A phenylalanine on one helix of the target, an SCP2 sterol-binding domain-containing protein from an unclassified Phenylobacterium, sits in the middle of the site addressed here. Around it lies a greasy surface bordered by arginines, which a 70-residue minibinder covers with a strand, a helix and loops. Nothing here rests on binding measurements: every structure and outcome is a prediction.

Target sequence, possibly one domain of the protein: MKTTSSGDSAIFTEPTKWASMRGHAPGLEDIVGRLRLQVAGVDAGVLKVESGAVEILPEGDASALMAVDSQATLLSVLGGDTHPFVAFLQGRLRLEGDRALALRIGFGLQAGSPWSGLTPGS

Starting binder: RRRLRRAHRILRHRRYIGGIEIEAEVFFDEDGNVIDFRWLNPENARRLTGEELEEYMDDLKEDVEEYLAQ

This is the structural model for those sequences.
Amino acid sequence: MKTTSSGDSAIFTEPTKWASMRGHAPGLEDIVGRLRLQVAGVDAGVLKVESGAVEILPEGDASALMAVDSQATLLSVLGGDTHPFVAFLQGRLRLEGDRALALRIGFGLQAGSPWSGLTPGS
Amino acid sequence: RRRLRRAHRILRHRRYIGGIEIEAEVFFDEDGNVIDFRWLNPENARRLTGEELEEYMDDLKEDVEEYLAQ
Repeated sequence: MKTTSSGDSAIFTEPTKWASMRGHAPGLEDIVGRLRLQVAGVDAGVLKVESGAVEILPEGDASALMAVDSQATLLSVLGGDTHPFVAFLQGRLRLEGDRALALRIGFGLQAGSPWSGLTPGS
Repeated sequence: RRRLRRAHRILRHRRYIGGIEIEAEVFFDEDGNVIDFRWLNPENARRLTGEELEEYMDDLKEDVEEYLAQ
């Protein structure tokens, strides 16, 4: 029984939302890699980047980790609404593993993201 | 946006990394919380490798901590 699943309106709770988590990020056209996402210590998916094509998958291997304090922080960073350095300096975001890749992904989304405007619970 | 953007103080951060001039601003509210960050020369910032960005991030954190400790 899963009575403590991660966060309200977590990306993983509705499989049809995964199909809509695809798009193009113009700042990531020179990047190939995968970034694990965690919210409050719980896996929240894997961001796959393939030369500008972006997709969030429910699972998979990754060489980098982006861990954030809340789903709201995650969605705001992925949507390009909160600069990753702001979240990092506030202590709300932590990077592990291939941090260079994680930073390139986070900065690329600032130049445009298909996920702008996402909010928890909507 | 609903977040207040009235900055009380601004820390200007300038570095040369790999021969590239990087200049940015960190914005703080009245309580000393970081509320925004912007590149002043974003084309230069885009030229940094991931490893150079990692170095910049660590250096930026140290400068912010020193600024807040004054």

Each candidate is made from, and compared with, the best design so far, called the working design. Edits are always to the binder.

Q: Binder E54, on helix 2, packs against target R99 and forms a salt bridge with it, while E66 has no steady target contact. What do E54D and E66A do together?

A: Computed binding goes up, and both edits are carried forward. D54 keeps the packing and the salt bridge, and the backbone of binder L48 gains a hydrogen bond to target R104. The shorter acid may let the binder sit closer, though this pair cannot assign the credit.

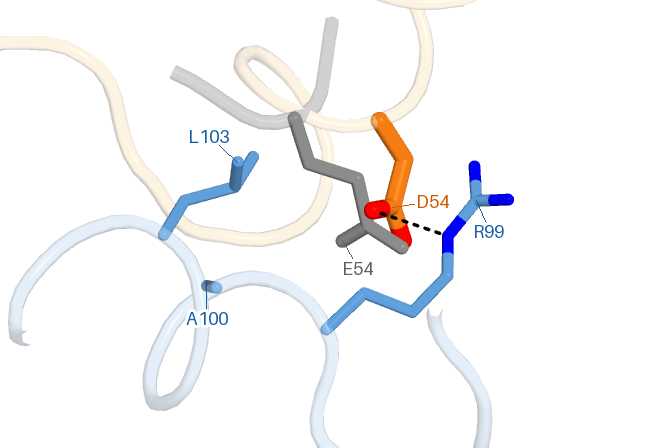
E54D is shown by target R99, A100 and L103, with the old side chain gray, the new one orange and target residues blue. The close-ups each come from a single predicted structure, whose polar contacts are dashed; some don't hold up in repeat predictions, and the text doesn't count them.

Q: Binder F37, on strand 3, rests on target H83 and F85, and L60, on helix 2, rests on F85 and L89. How does a candidate with F37W and L60F fare?

A: It is far less likely to bind, by the model, which cannot place it on the target with confidence. Enlarging two side chains that meet F85 may overcrowd the interface, but either edit could be responsible.

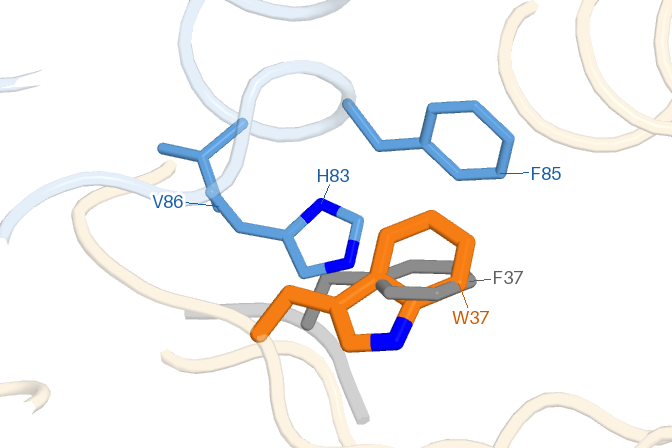
F37W is shown with target H83, F85 and V86.

Q: The backbone of binder loop residue L48 hydrogen-bonds to target R104, and K61, on helix 2, lies against target F88. What follows from L48D with K61I?

A: Computed binding goes down sharply. I61 still meets F88, but D48 has no steady target contact. Binder L53 also loses target L103, and binder L60 loses L89, suggesting that the helix sits less well. Neither edit is kept.

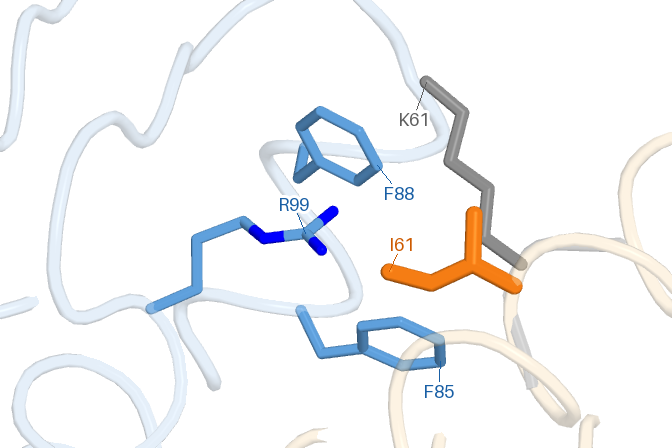
K61I is shown with target F85, F88 and R99, the old binder laid onto the new pose.

Q: Binder D36, on strand 3, only grazes target V86, while L60 packs against F85 and L89. What is the effect of D36E with L60A?

A: The candidate is far inferior by the score. E36 still just grazes V86, and A60 keeps F85 but leaves L89, which binder K61 now touches. Binder W39 loses target F85, and binder L53 loses F107. A gap left by the small alanine is a plausible cause, though the edits are not separated.

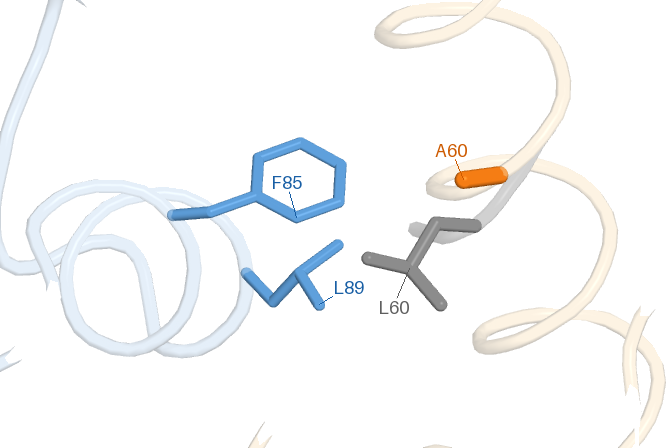
L60A is shown with target F85 and L89.

Q: Binder L53, on helix 2, nestles against target A100, L103 and F107. What happens with L53F?

A: The model makes this candidate much less likely to bind. F53 touches F85 and L103 but leaves A100 and F107. The bond from binder L48 to R104 goes, as does the contact of binder L60 with F85. The ring is hydrophobic, but probably the wrong shape for this spot.

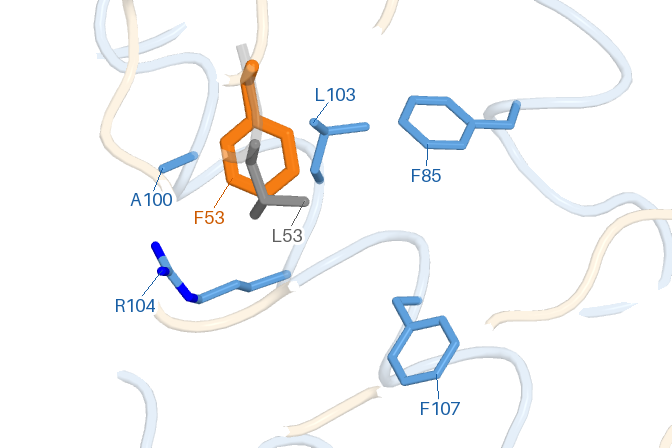
L53F is shown among target F85, A100, L103, R104 and F107.

Q: With binder L53 again on target A100, L103 and F107, what does L53H do?

A: Computed binding goes down a long way. H53 retains only A100. A flat, polar ring seems a poor substitute for leucine against the greasy side chains of L103 and F107.

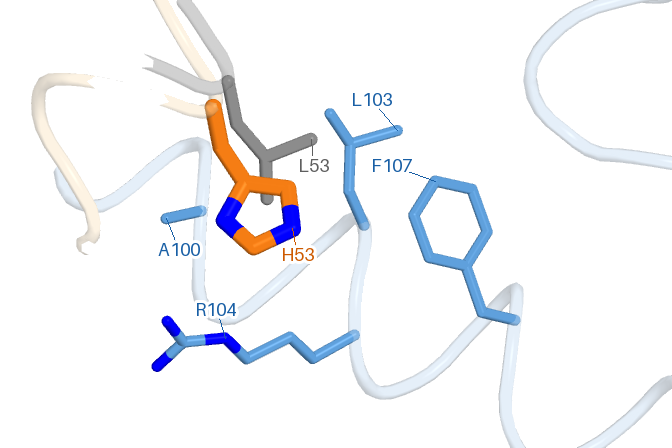
L53H is shown among target A100, L103, R104 and F107.

Q: How does L53Q compare with the leucine on that same target patch?

A: It is inferior by the score, though less severely than the rings. Q53 keeps L103 and F107 but loses A100. Binder K61 gains target L89, while the bond from L48 to R104 disappears. Flexible glutamine can probably adapt to the space, but its amide is poorly suited to nonpolar neighbors.

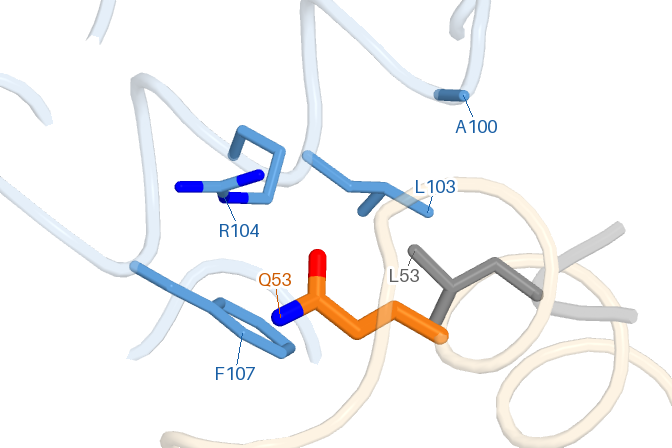
L53Q is shown beside target A100, L103, R104 and F107.

Q: Binder L60 spans target F85 and L89. What comes of L60V?

A: Computed binding goes down. V60 loses F85 and only brushes L89. Valine is probably too short to bridge them, which fits the earlier result with alanine, and it is also less at home in a helix.

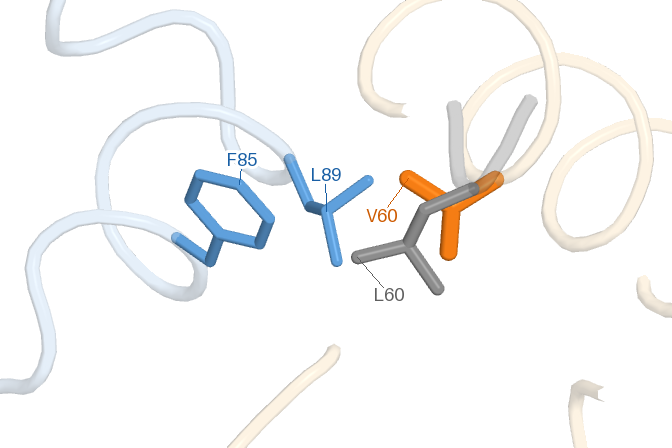
L60V is shown with target F85 and L89.

Q: Binder L53 lies on target A100, L103 and F107, near R104. How does L53R fare?

A: This candidate is far less likely to bind, by the model. R53 packs against L103 and F107, but its positive charge comes close to that of R104, and the bond from binder L48 to R104 is lost. Repulsion probably adds to the cost of placing a polar group here.

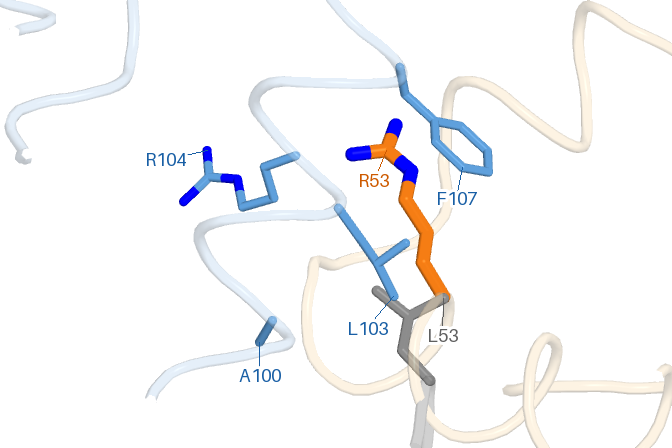
L53R is shown with target A100, L103, R104 and F107.

Q: Binder R2, in a loop at the start of the chain, makes no lasting contact with the target. What does R2D do?

A: Computed binding stays about level, and the working design is unchanged. D2 makes no lasting contact either, so the charge reversal is probably too remote to matter.

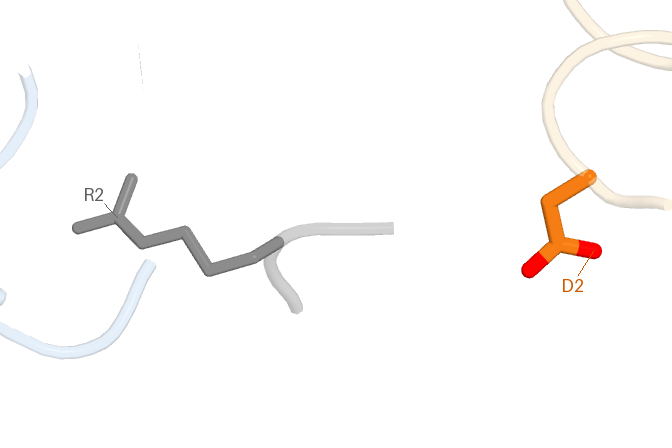
R2D is shown with the old binder laid onto the new pose and no target residue near enough to draw.

Q: Binder L48 meets target R104 through a backbone hydrogen bond. What is the result of L48D alone?

A: The candidate is inferior by the score. D48 hardly touches R104, so the hydrogen bond is lost and no salt bridge replaces it. Leucine may help hold the loop in position. The fall is smaller than with K61I included, suggesting that K61I added to the earlier loss.

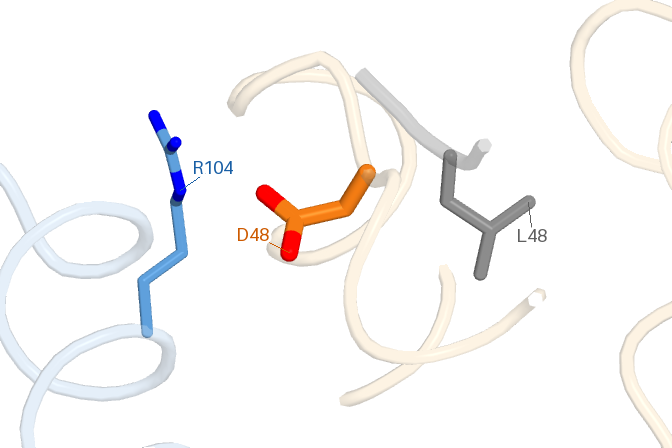
L48D is shown beside target R104.

Q: Binder D54 packs against target R99 and pairs with its charge. What happens with D54W?

A: Computed binding goes down steeply. W54 lies against L95, R99 and L103, and binder R46 and K61 gain target F107 and L89, respectively. But the salt bridge is gone, along with the L48 bond to R104 and the L53 contact with F107. The added greasy contact apparently cannot repay those losses.

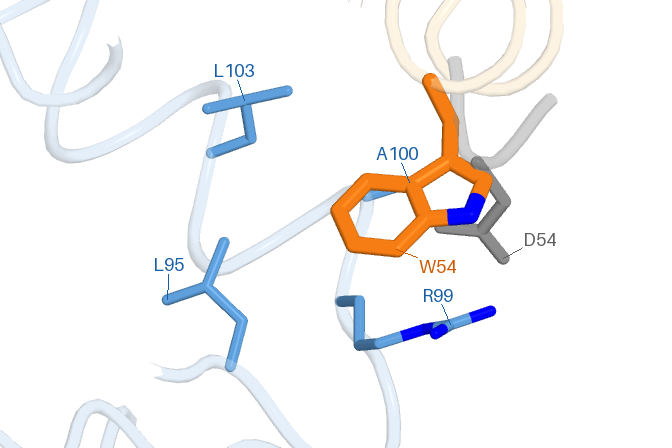
D54W is shown with target L95, R99, A100 and L103.

Q: Binder E55, on helix 2, has no steady contact with the target. What does E55Q bring?

A: The candidate is superior by the score and becomes the working design. Q55 has no steady target contact either, so the contacts do not explain the gain. Removing a charge from an acid-rich helix may ease repulsion within the binder.

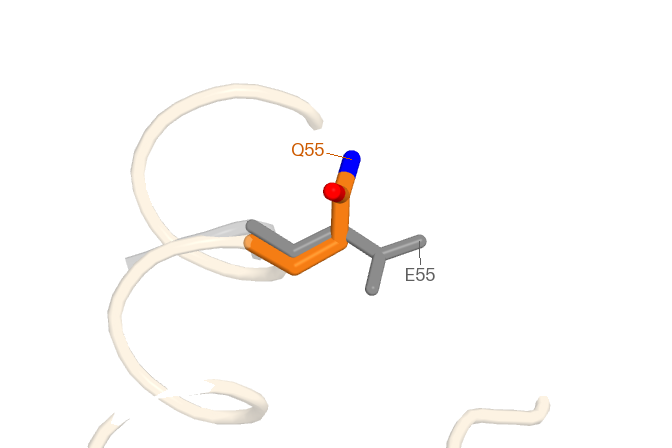
E55Q is shown with no target residue near enough to draw.

Q: Binder D54 holds its salt bridge to target R99. What is the effect of D54E, which restores the starting residue?

A: By the model, this candidate is less likely to bind. E54 packs against R99 and A100 and hydrogen-bonds to their backbone, but gives up the salt bridge and approaches the negative charge of target D98. Binder L53 loses A100. Glutamate did bridge to R99 in the starting design, so the shorter aspartate probably just positions the charge better.

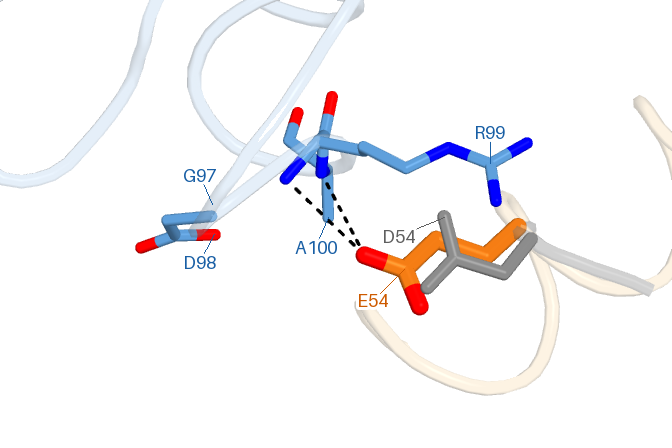
D54E is shown with target G97, D98, R99 and A100.

Q: Binder M57, on helix 2, reaches target F85, F88, L95 and L103. How does M57L fare?

A: It is far inferior by the score. L57 keeps F85 and F88 but loses L95 and L103, and binder L53 loses a contact with target R104. Branched leucine may wedge awkwardly where slender methionine can bend to fit.

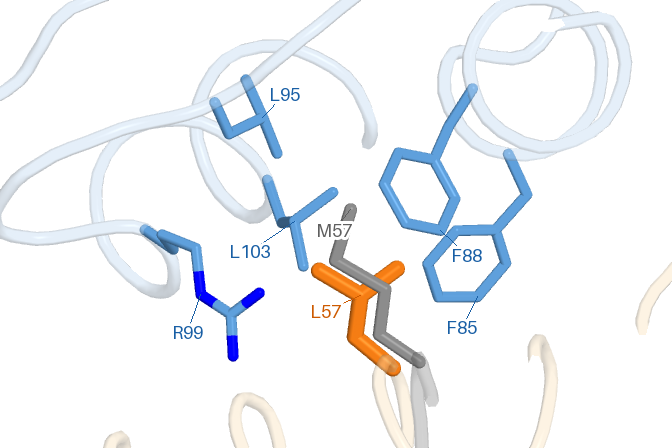
M57L is shown among target F85, F88, L95, R99 and L103.

Q: With binder M57 on those same target residues, what comes of M57A?

A: Computed binding goes up, and the edit joins the working design. A57 touches only F85, while binder D54 gains a backbone hydrogen bond with target R99. A small, helix-friendly residue may let the helix settle closer. If so, leucine's trouble is awkward bulk more than lost contacts.

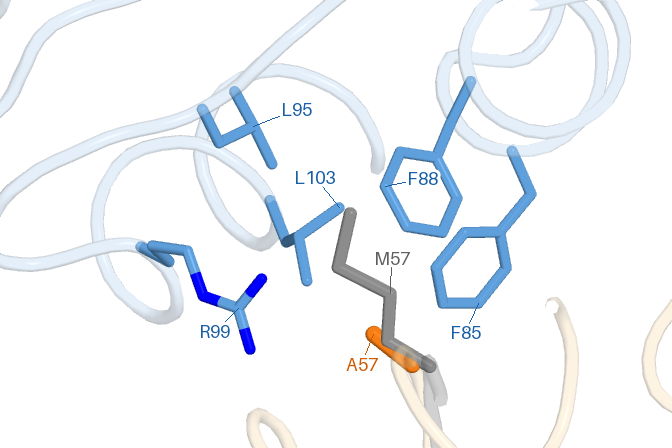
M57A is shown among target F85, F88, L95, R99 and L103.

Q: With A57 in place, binder L53 rests on target A100, L103, R104 and F107. What does L53F do in this setting?

A: Computed binding again goes down sharply. F53 keeps L103, R104 and F107 but loses A100, and the backbone hydrogen bond between binder D54 and R99 disappears. Even with a smaller neighbor, the ring seems to push the helix out of place.

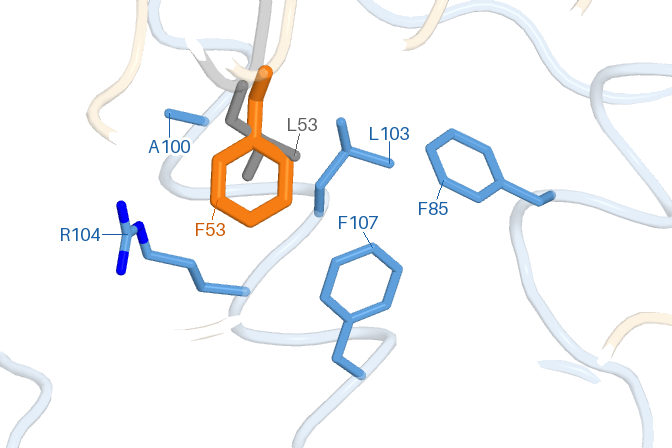
L53F is shown with target F85, A100, L103, R104 and F107.

Q: Binder F37 lies against target H83 and F85. What follows from F37I?

A: The candidate is much less likely to bind, by the model, and its pose shifts. I37 touches F85 and V86, leaving H83 to binder W39, and binder R46 reaches F107. Binder V34 loses V86, L48 loses its bond to R104, and L53 loses A100. The flat ring probably sets the strand's position in a way isoleucine cannot.

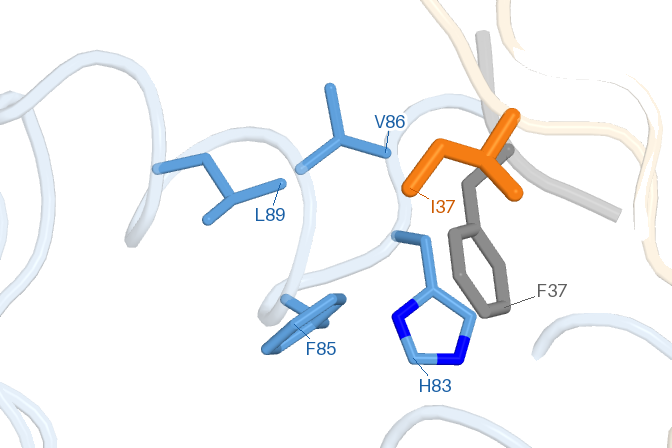
F37I is shown with target H83, F85, V86 and L89.

The best design overall carries E54D, E55Q, M57A and E66A. It is far superior to the start by the score, and its interface is predicted with confidence.

Final binder: RRRLRRAHRILRHRRYIGGIEIEAEVFFDEDGNVIDFRWLNPENARRLTGEELDQYADDLKEDVEAYLAQ

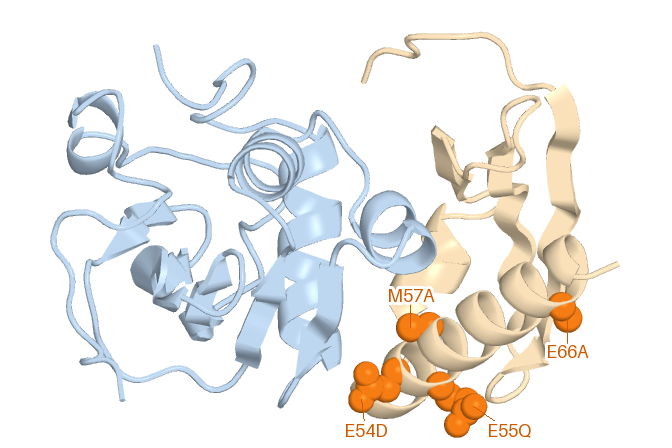
The final complex is shown with the target pale blue, the binder pale orange and side chains that differ from the start as orange spheres.

The predictions favor a close-fitting hydrophobic face around target F85, which binder F37, W39, Y56, A57 and L60 all touch. They prefer phenylalanine at binder 37, leucine at 60 to span target F85 and L89, and leucine at 53 against target A100, L103, R104 and F107. At 57, alanine is preferred despite touching less. Binder V34, K61 and V64 cover target L89, with K61 also lying on F88.

At the edges, the predictions favor aspartate at binder 54, sharing target R99 with binder D58, and leucine at 48, whose backbone bonds to target R104. The backbone of binder V34 likewise bonds to target Q90. Off the interface, glutamine at binder 55 is preferred to glutamate. The changes to avoid, by the model, are rings, polar groups or positive charge at 53, shorter side chains at 60, isoleucine at 37, aspartate at 48, a longer or bulkier residue at 54 and leucine at 57.